# Substitutions in a minibinder against a bacterial Nudix hydrolase domain

The target was a bacterial Nudix hydrolase domain-containing protein.

Target sequence: MTIGRFYAGIAALIWSPKTKQYLLLRRSAQKDFAPGAWECVTGRVDQGEGFEDALRREVREELGVDVQIEHILGTTHFYRGDPAFENELVGVIYLCSLSNPSSIHIGPEHSEFRWLSAQQSLDLLSAPDPSTRWARRVIERAEAIRLMLPANLVKFQSRTGFELG

Starting binder: SDLELALLFDSPRKLKRHIVRMAKKIAKQAEKDGNYKLAKRMEKMAKDTAEGDLDYNELDAIDREVDRIWDEYMLQ

Backbone model:
């Protein structure tokens, strides 16, 4: 009997509650895929790791900070290349907050970062390519959901997390 | 496209770091089990991967080998 294999991933859209701005990161100009495109933090989940552990590891690696996980924005599914069993990925997209927006230290995957309002983010994410359209959907969903989240729910979720074991 | 989105989740640097973490986890478990031959093999693989100037295809091949060893040893 063969165990099926999926890649698992996370995305972290980080916002500043103080300034009401989202963090977007520009892919390095030397990347062979989508150089200069704007995105949020993404990464794969390791074997033996949960989604939230992977998210914190990726955010520390890419930005040098710790964030509060506020909510699950949604899920994603796609194939890494040709549609094949071994290429399949599922992922979870999180809304996260950072209390000190000046604490960011970007790594080599990105050439720059910007803190942008919702509208500035949408204006920046206007190109028609699939990765930019995906990032745009994440911003749109985050802005809609964020405005509906009760403060006591966010506090509860940030304290307890989403990982139930 | 789905291909473009898949590349957003992986990069040569991220794949290298993933391989190193997984190889070291296998090495640590192998050492606990007294399988010092496997432990040394996996530590060498982690070191060579971390220090090597490897392209994505070379890293992908190493990642698949580490996955195979993980499936055979860690998931038994």
């Amino acid at each position: 009997m063969t165990i099926g294999r999926f890649y698992a991933g996370i995305a972290a859209l980080i916002w500043s509650p103080k300034t009401k701005q989202y963090l977007l990161l520009r892919r390095s100009a030397q990347k062979d895929f989508a150089p200069g495109a704007w995105e949020c933090v993404t990464g794969r989940v390791d074997q033996g790791e949960g989604f939230e552990d992977a998210l914190r590891r990726e955010v520390r690696e890419e930005l040098g900070v710790d964030v509060q996980i506020e909510h699950i924005l949604g899920t994603t599914h796609f194939y890494r290349g040709d549609p094949a069993f071994e290429n399949e990925l599922v992922g979870v997209i999180y809304l996260c907050s950072l209390s000190n927006p000046s604490s960011i230290h970007i790594g080599p995957e990105h050439s720059e970062f910007r803190w942008l309002s919702a509208q500035q983010s949408l204006d920046l994410l206007s190109a028609p390519d699939p990765s930019t359209r995906w990032a745009r959907r994440v911003i749109e969903r985050a802005e809609a959901i964020r405005l509906m989240l009760p403060a006591n729910l966010v506090k509860f979720q940030s304290r307890t997390g989403f990982e139930l074991g | 496209s789905d291909l473009e989105l898949a590349l957003l989740f992986d990069s040569p640097r991220k794949l290298k770091r993933h391989i190193v973490r997984m190889a070291k986890k296998i090495a640590k478990q192998a050492e606990k089990d007294g399988n010092y031959k496997l432990a040394k093999r996996m530590e060498k693989m982690a070191k060579d991967t971390a220090e090597g100037d490897l392209d994505y295809n070379e890293l992908d091949a190493i990642d698949r080998e580490v996955d195979r060893i993980w499936d055979e040893y860690m998931l038994q």

Nothing was assayed; all structures and effects on binding were computed predictions.

## The binder's N-terminal loop

The D2N variant was predicted to bind about as strongly as the starting design, which remained the template. Both Asp2 and Asn2 only grazed the target's Phe78 and Tyr79, so removing the charge probably had little to disturb.

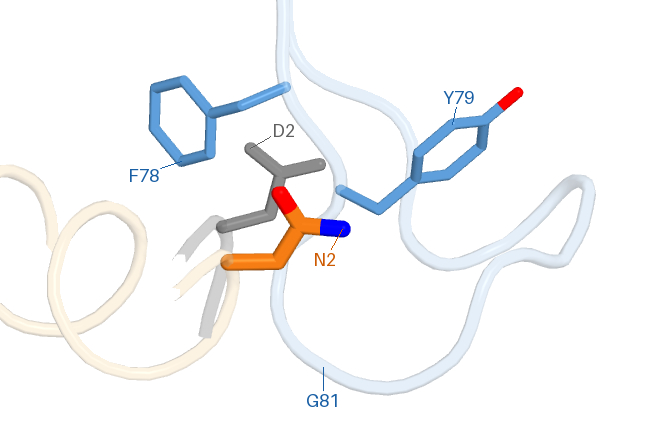
D2N near target Phe78, Tyr79 and Gly81, with the old side chain gray, the new one orange and target residues blue. Here and below, any dashes link polar atoms that lie close in one sampled model; only those that persist from model to model count as bonds in the text.

For F9P, expected binding was on par with the template's. The binder's Phe9 had nestled among target Gly9, Thr42, Gly43, Phe78 and Leu89, whereas proline only brushed target Arg80. The pose shifted, separating binder Leu7 from target Phe33 and breaking the backbone hydrogen bond from binder Leu8 to target Thr42. The contacts did not explain why these losses were tolerated.

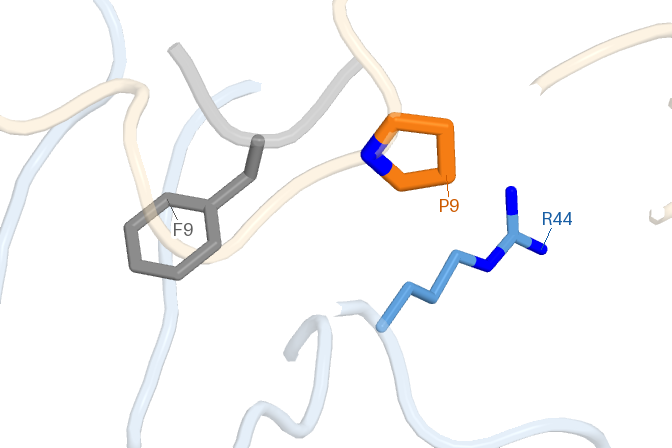
F9P and target Arg44, with the old binder laid onto the new pose.

With F9Q in place, the modeled binder also matched the template. The polar glutamine lay against target Arg80, the pose shifted, and binder Leu7 and Leu8 lost the same contacts. An aromatic ring thus seemed dispensable in this template.

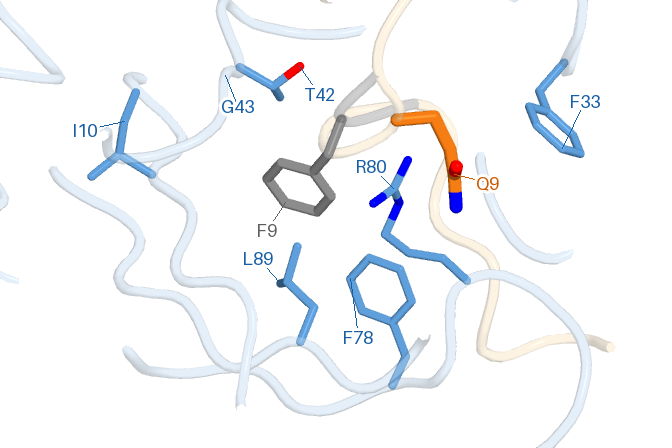
F9Q with target Phe33, Thr42, Phe78, Arg80 and Leu89.

## The helices and the adjoining loop

When D63Q was modeled, the stability of the complex was essentially unaffected. Asp63, in the binder's third helix, had formed a salt bridge with target Arg44. Glutamine instead hydrogen-bonded to that arginine and to target Tyr7, which may have compensated.

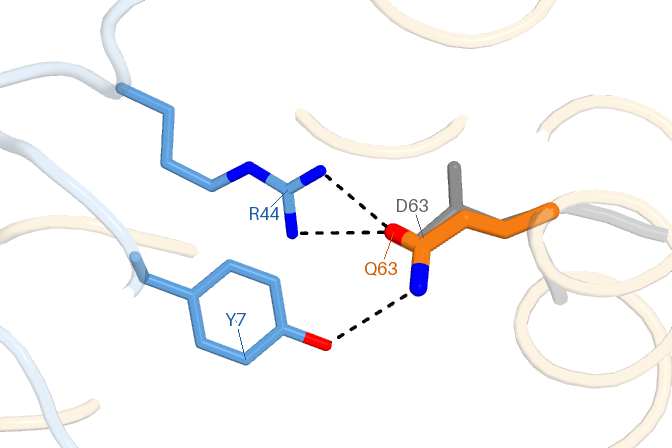
D63Q with target Tyr7 and Arg44.

M22K was predicted to leave binding unchanged. In the binder's first helix, Met22 had rested against target Asp46 and Gln47. Lysine kept the Gln47 contact but brought a positive charge near target Arg44, while binder Phe9 reached target Trp134.

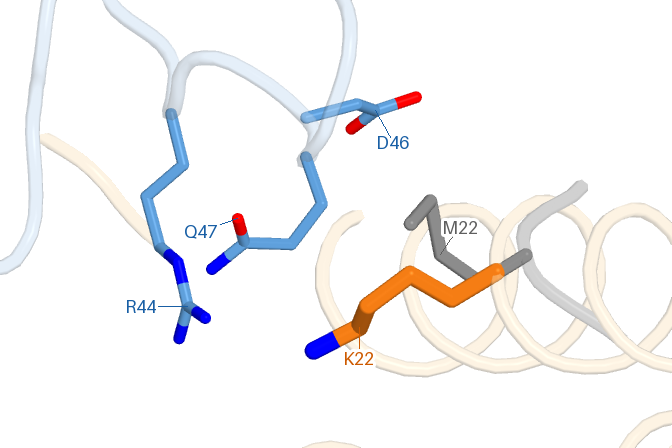
M22K with target Arg44, Asp46 and Gln47.

The variant combining F9Y and R21N was predicted to bind far less strongly than the template. It added a hydroxyl to the binder's closely packed Phe9 and removed Arg21, a first-helix residue that had paired with target Asp46 while lying against target Arg57. The new complex could not be modeled reliably, and neither substitution could be blamed alone.

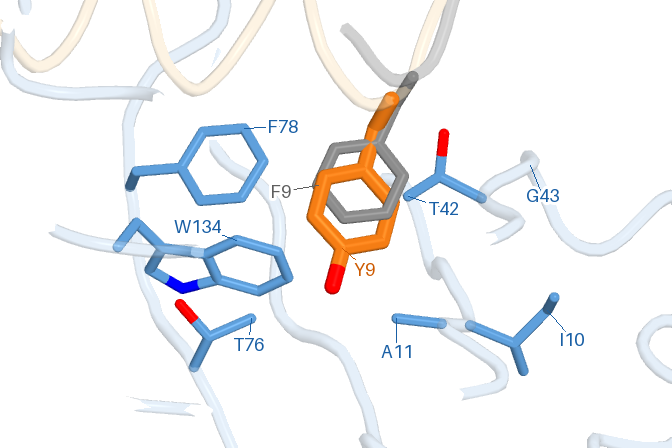
F9Y with target Ile10, Ala11, Thr42, Phe78 and Trp134.

For M22H, binding was expected to equal the template's. Like lysine, histidine retained the contact with target Gln47 but not Asp46, and binder Phe9 again met target Trp134. Position 22 appeared not to need methionine.

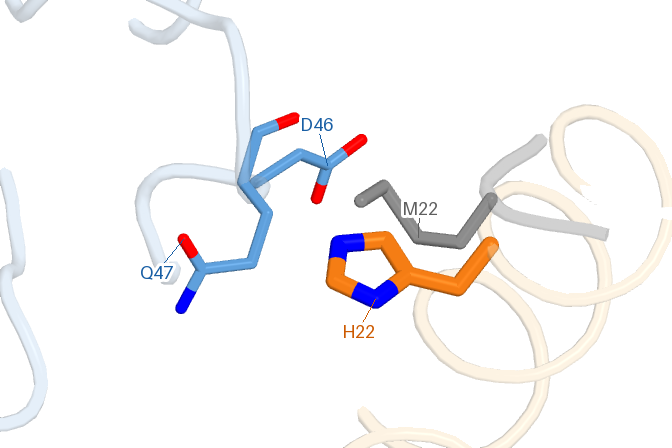
M22H with target Asp46 and Gln47.

With S11L, the binder appeared to match the template in the prediction. Its loop residue Ser11 had hydrogen-bonded to target Glu109, whereas leucine leaned on target Arg27. Binder Lys14 gained a salt bridge to target Glu62, but binder Glu4 approached the like-charged target Asp129, so gains and losses may have balanced. The starting design was still the template.

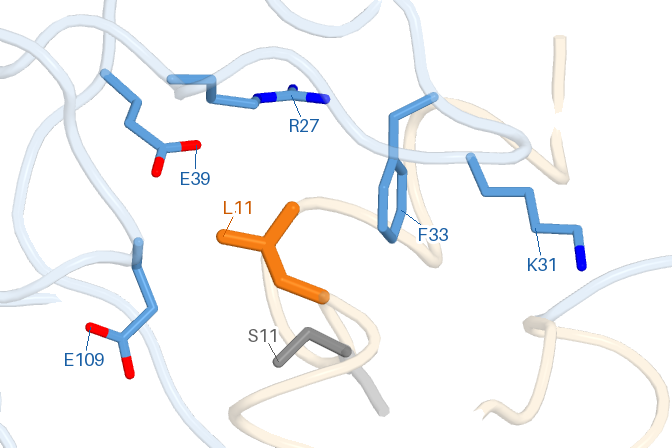
S11L with target Arg27, Lys31, Phe33, Glu39 and Glu109.

When A6I and R13Y were modeled together, the complex was stabilized, and this variant became the template. In the binder's loop, Ala6 had lacked a steady partner, while the larger isoleucine reached target Arg80. In the first helix, Tyr13 gave up arginine's salt bridges to target Glu62 and Glu109 but still lay against Pro108 and Glu109.

Binder Leu8 traded its hydrogen bond to target Thr42 for contact with target Phe78, and binder Phe9 added target Ala11 and Thr76. Better packing may have outweighed the lost polar interactions, although the two substitutions' shares were not separated.

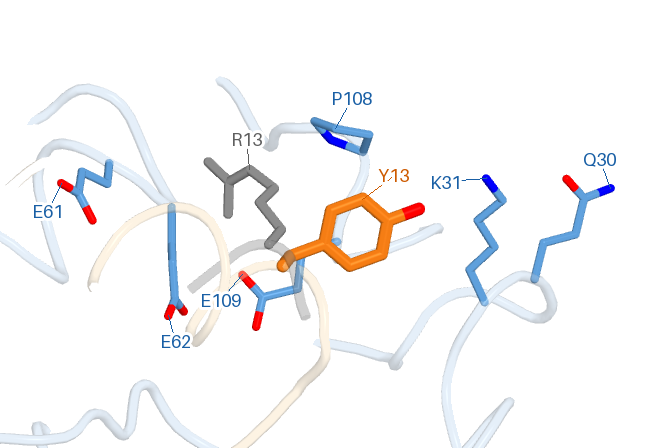
R13Y with target Glu61, Glu62, Pro108 and Glu109.

## The loop near target Phe33, Phe78 and Arg80

The prediction for L5G was that binding would stay much the same. The binder's Leu5 had contacted target Phe78 and Pro130, while glycine only skimmed target Tyr79 and Gly81. That hydrophobic side chain apparently added little in this template.

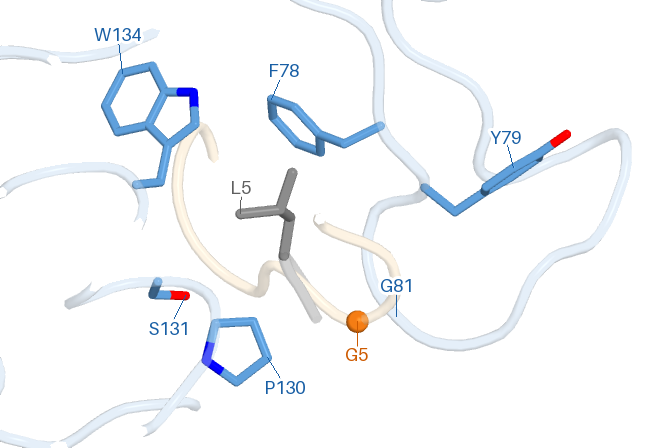
L5G with target Phe78, Tyr79, Gly81 and Pro130.

The D10S variant seemed, by computation, to bind about as well as the template. Serine kept the backbone hydrogen bond to target Arg27 but lost aspartate's salt bridge to target Arg80, and binder His18 parted from target Asp46. A new salt bridge between binder Asp67 and target Arg44 may have offset this.

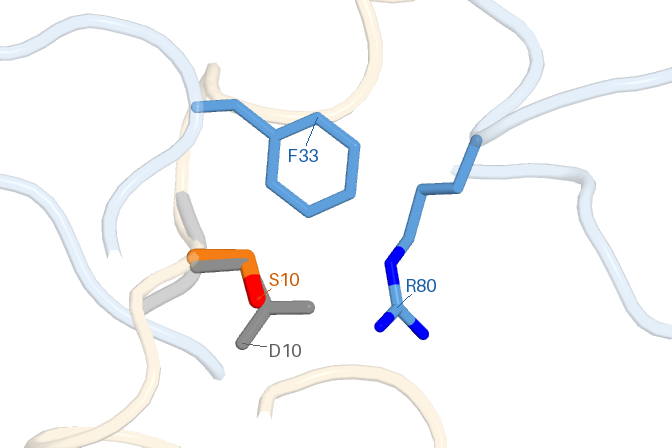
D10S with target Phe33 and Arg80.

For L3M, expected binding was again level with the template's. The binder's Leu3 had made no lasting contact. Methionine reached target Phe33 as binder Pro12 left it, suggesting an even exchange. None of these three loop substitutions was carried forward.

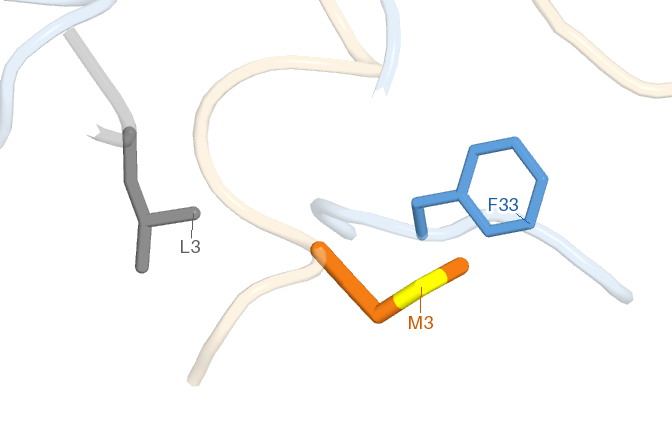
L3M and target Phe33, with the old binder laid onto the new pose.

## The first helix and the target's glutamates

With Y13H in place, the binder was predicted to underperform the template. Histidine still touched target Glu109 but no longer Pro108, which both arginine and tyrosine had reached, so its smaller ring may have covered this surface too poorly. The loop's contacts also changed, with binder Leu8 leaving target Phe78 and regaining its hydrogen bond to target Thr42.

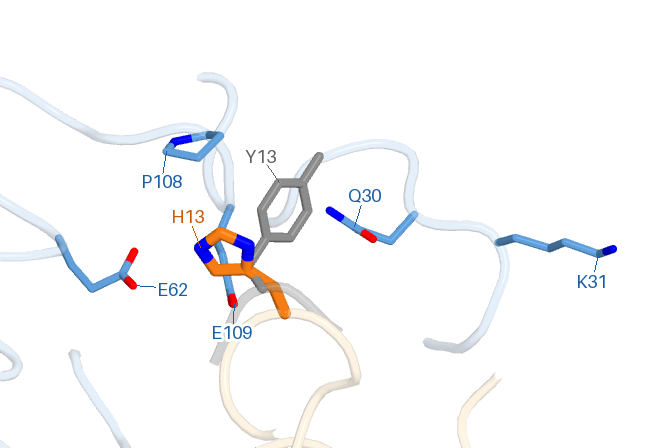
Y13H with target Glu62, Pro108 and Glu109.

When R17E was modeled, the complex was greatly destabilized. The binder's Arg17 had formed salt bridges with target Glu58, Glu61, Glu62 and Glu109, whereas glutamate found no stable partner. Reversing the charge probably turned attraction to this acidic cluster into repulsion. The template kept Tyr13 and Arg17.

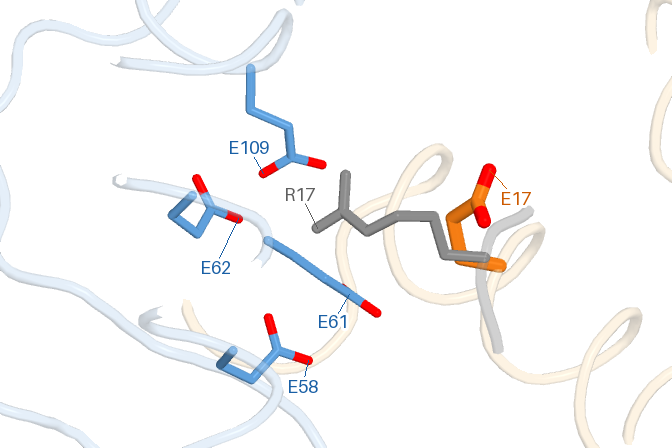
R17E with target Glu58, Glu61, Glu62 and Glu109.

## The loop and first helix near target Phe33 and Glu61

L7G was predicted to strengthen binding and was taken into the template. Glycine preserved the backbone hydrogen bond to target Arg27 while giving up leucine's contacts with target Phe33, Ala34 and Ser131. Contacts were only lost, so they did not explain the gain; glycine may have let the loop adopt a less strained conformation.

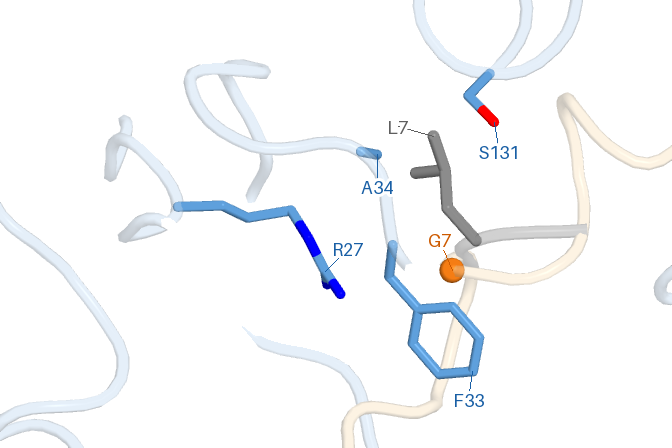
L7G with target Arg27, Phe33, Ala34 and Ser131.

The R17Y variant seemed in the model to bind less strongly than the new template and was not retained. Binder Arg17 had formed a salt bridge with target Glu61, whereas tyrosine scarcely reached Glu61 or target Pro108. Together with the larger loss for R17E, this suggested a preference for positive charge here.

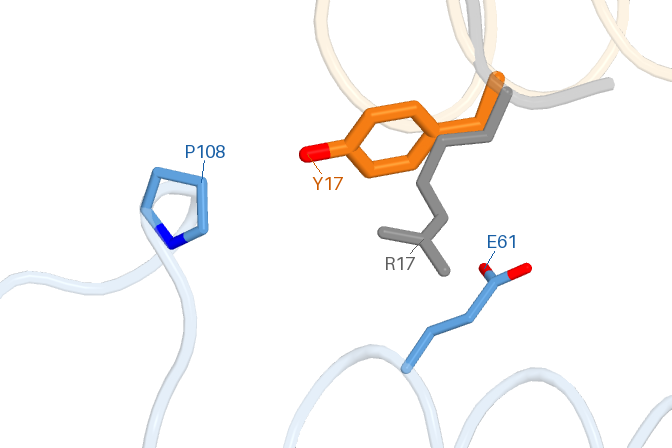
R17Y with target Glu61 and Pro108.

For I6R, binding was expected to be stronger than the template's, and the substitution was kept. In this template, binder Ile6 had touched only target Phe33, while the longer arginine spanned target Phe33 and Arg80, despite the latter's like charge. Binder Leu3 and Leu5 also gained main-chain hydrogen bonds with the backbone of target Tyr79. This strand-like pairing may have outweighed the withdrawal of binder Phe9 from target Ala11 and Thr76.

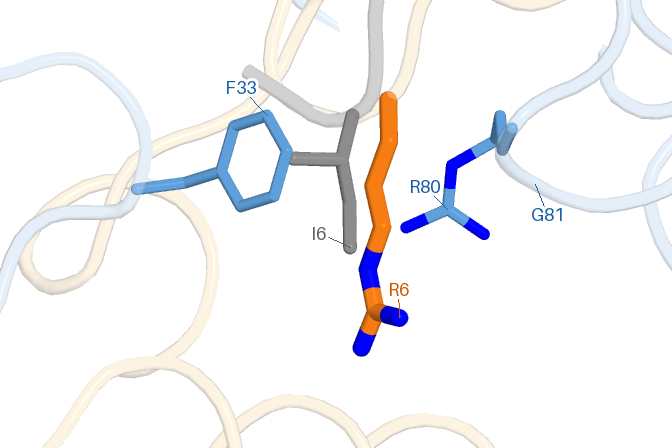
I6R with target Phe33, Arg80 and Gly81.

## The whole interface

The best design carried A6R, L7G and R13Y, and was predicted to bind far more strongly than the starting design.

Final binder: SDLELRGLFDSPYKLKRHIVRMAKKIAKQAEKDGNYKLAKRMEKMAKDTAEGDLDYNELDAIDREVDRIWDEYMLQ

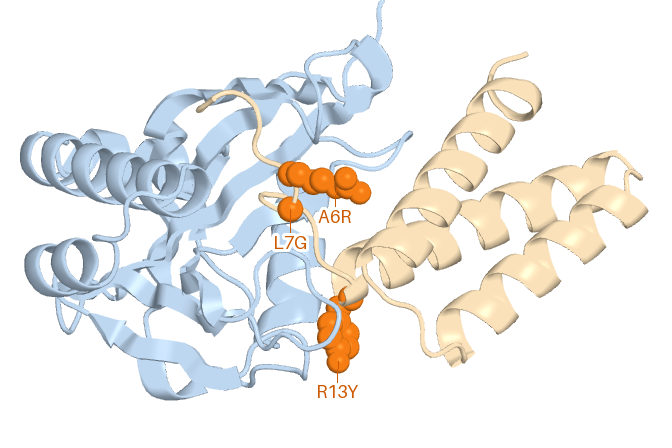
The final complex, with the target pale blue, the binder pale orange and side chains that differ from the start as orange spheres.

The predictions favored a binder loop held through its backbone to target Tyr79, Arg27 and Thr42, with arginine at position 6 and glycine at position 7. Binder Leu5, Leu8 and Phe9 covered target Phe78 and Trp134, although earlier templates tolerated replacement of Leu5 or Phe9.

In the binder's first helix, they favored a positive side chain at position 17, facing the target's glutamates alongside binder Lys14, and a residue such as tyrosine at position 13, large enough to reach target Pro108. Third-helix aspartates paired with target Arg5, Arg44 and Arg80, though the charge at binder position 63 had been dispensable.

The predictions argued against glutamate or tyrosine at binder position 17, histidine at position 13, and the combination of F9Y with R21N.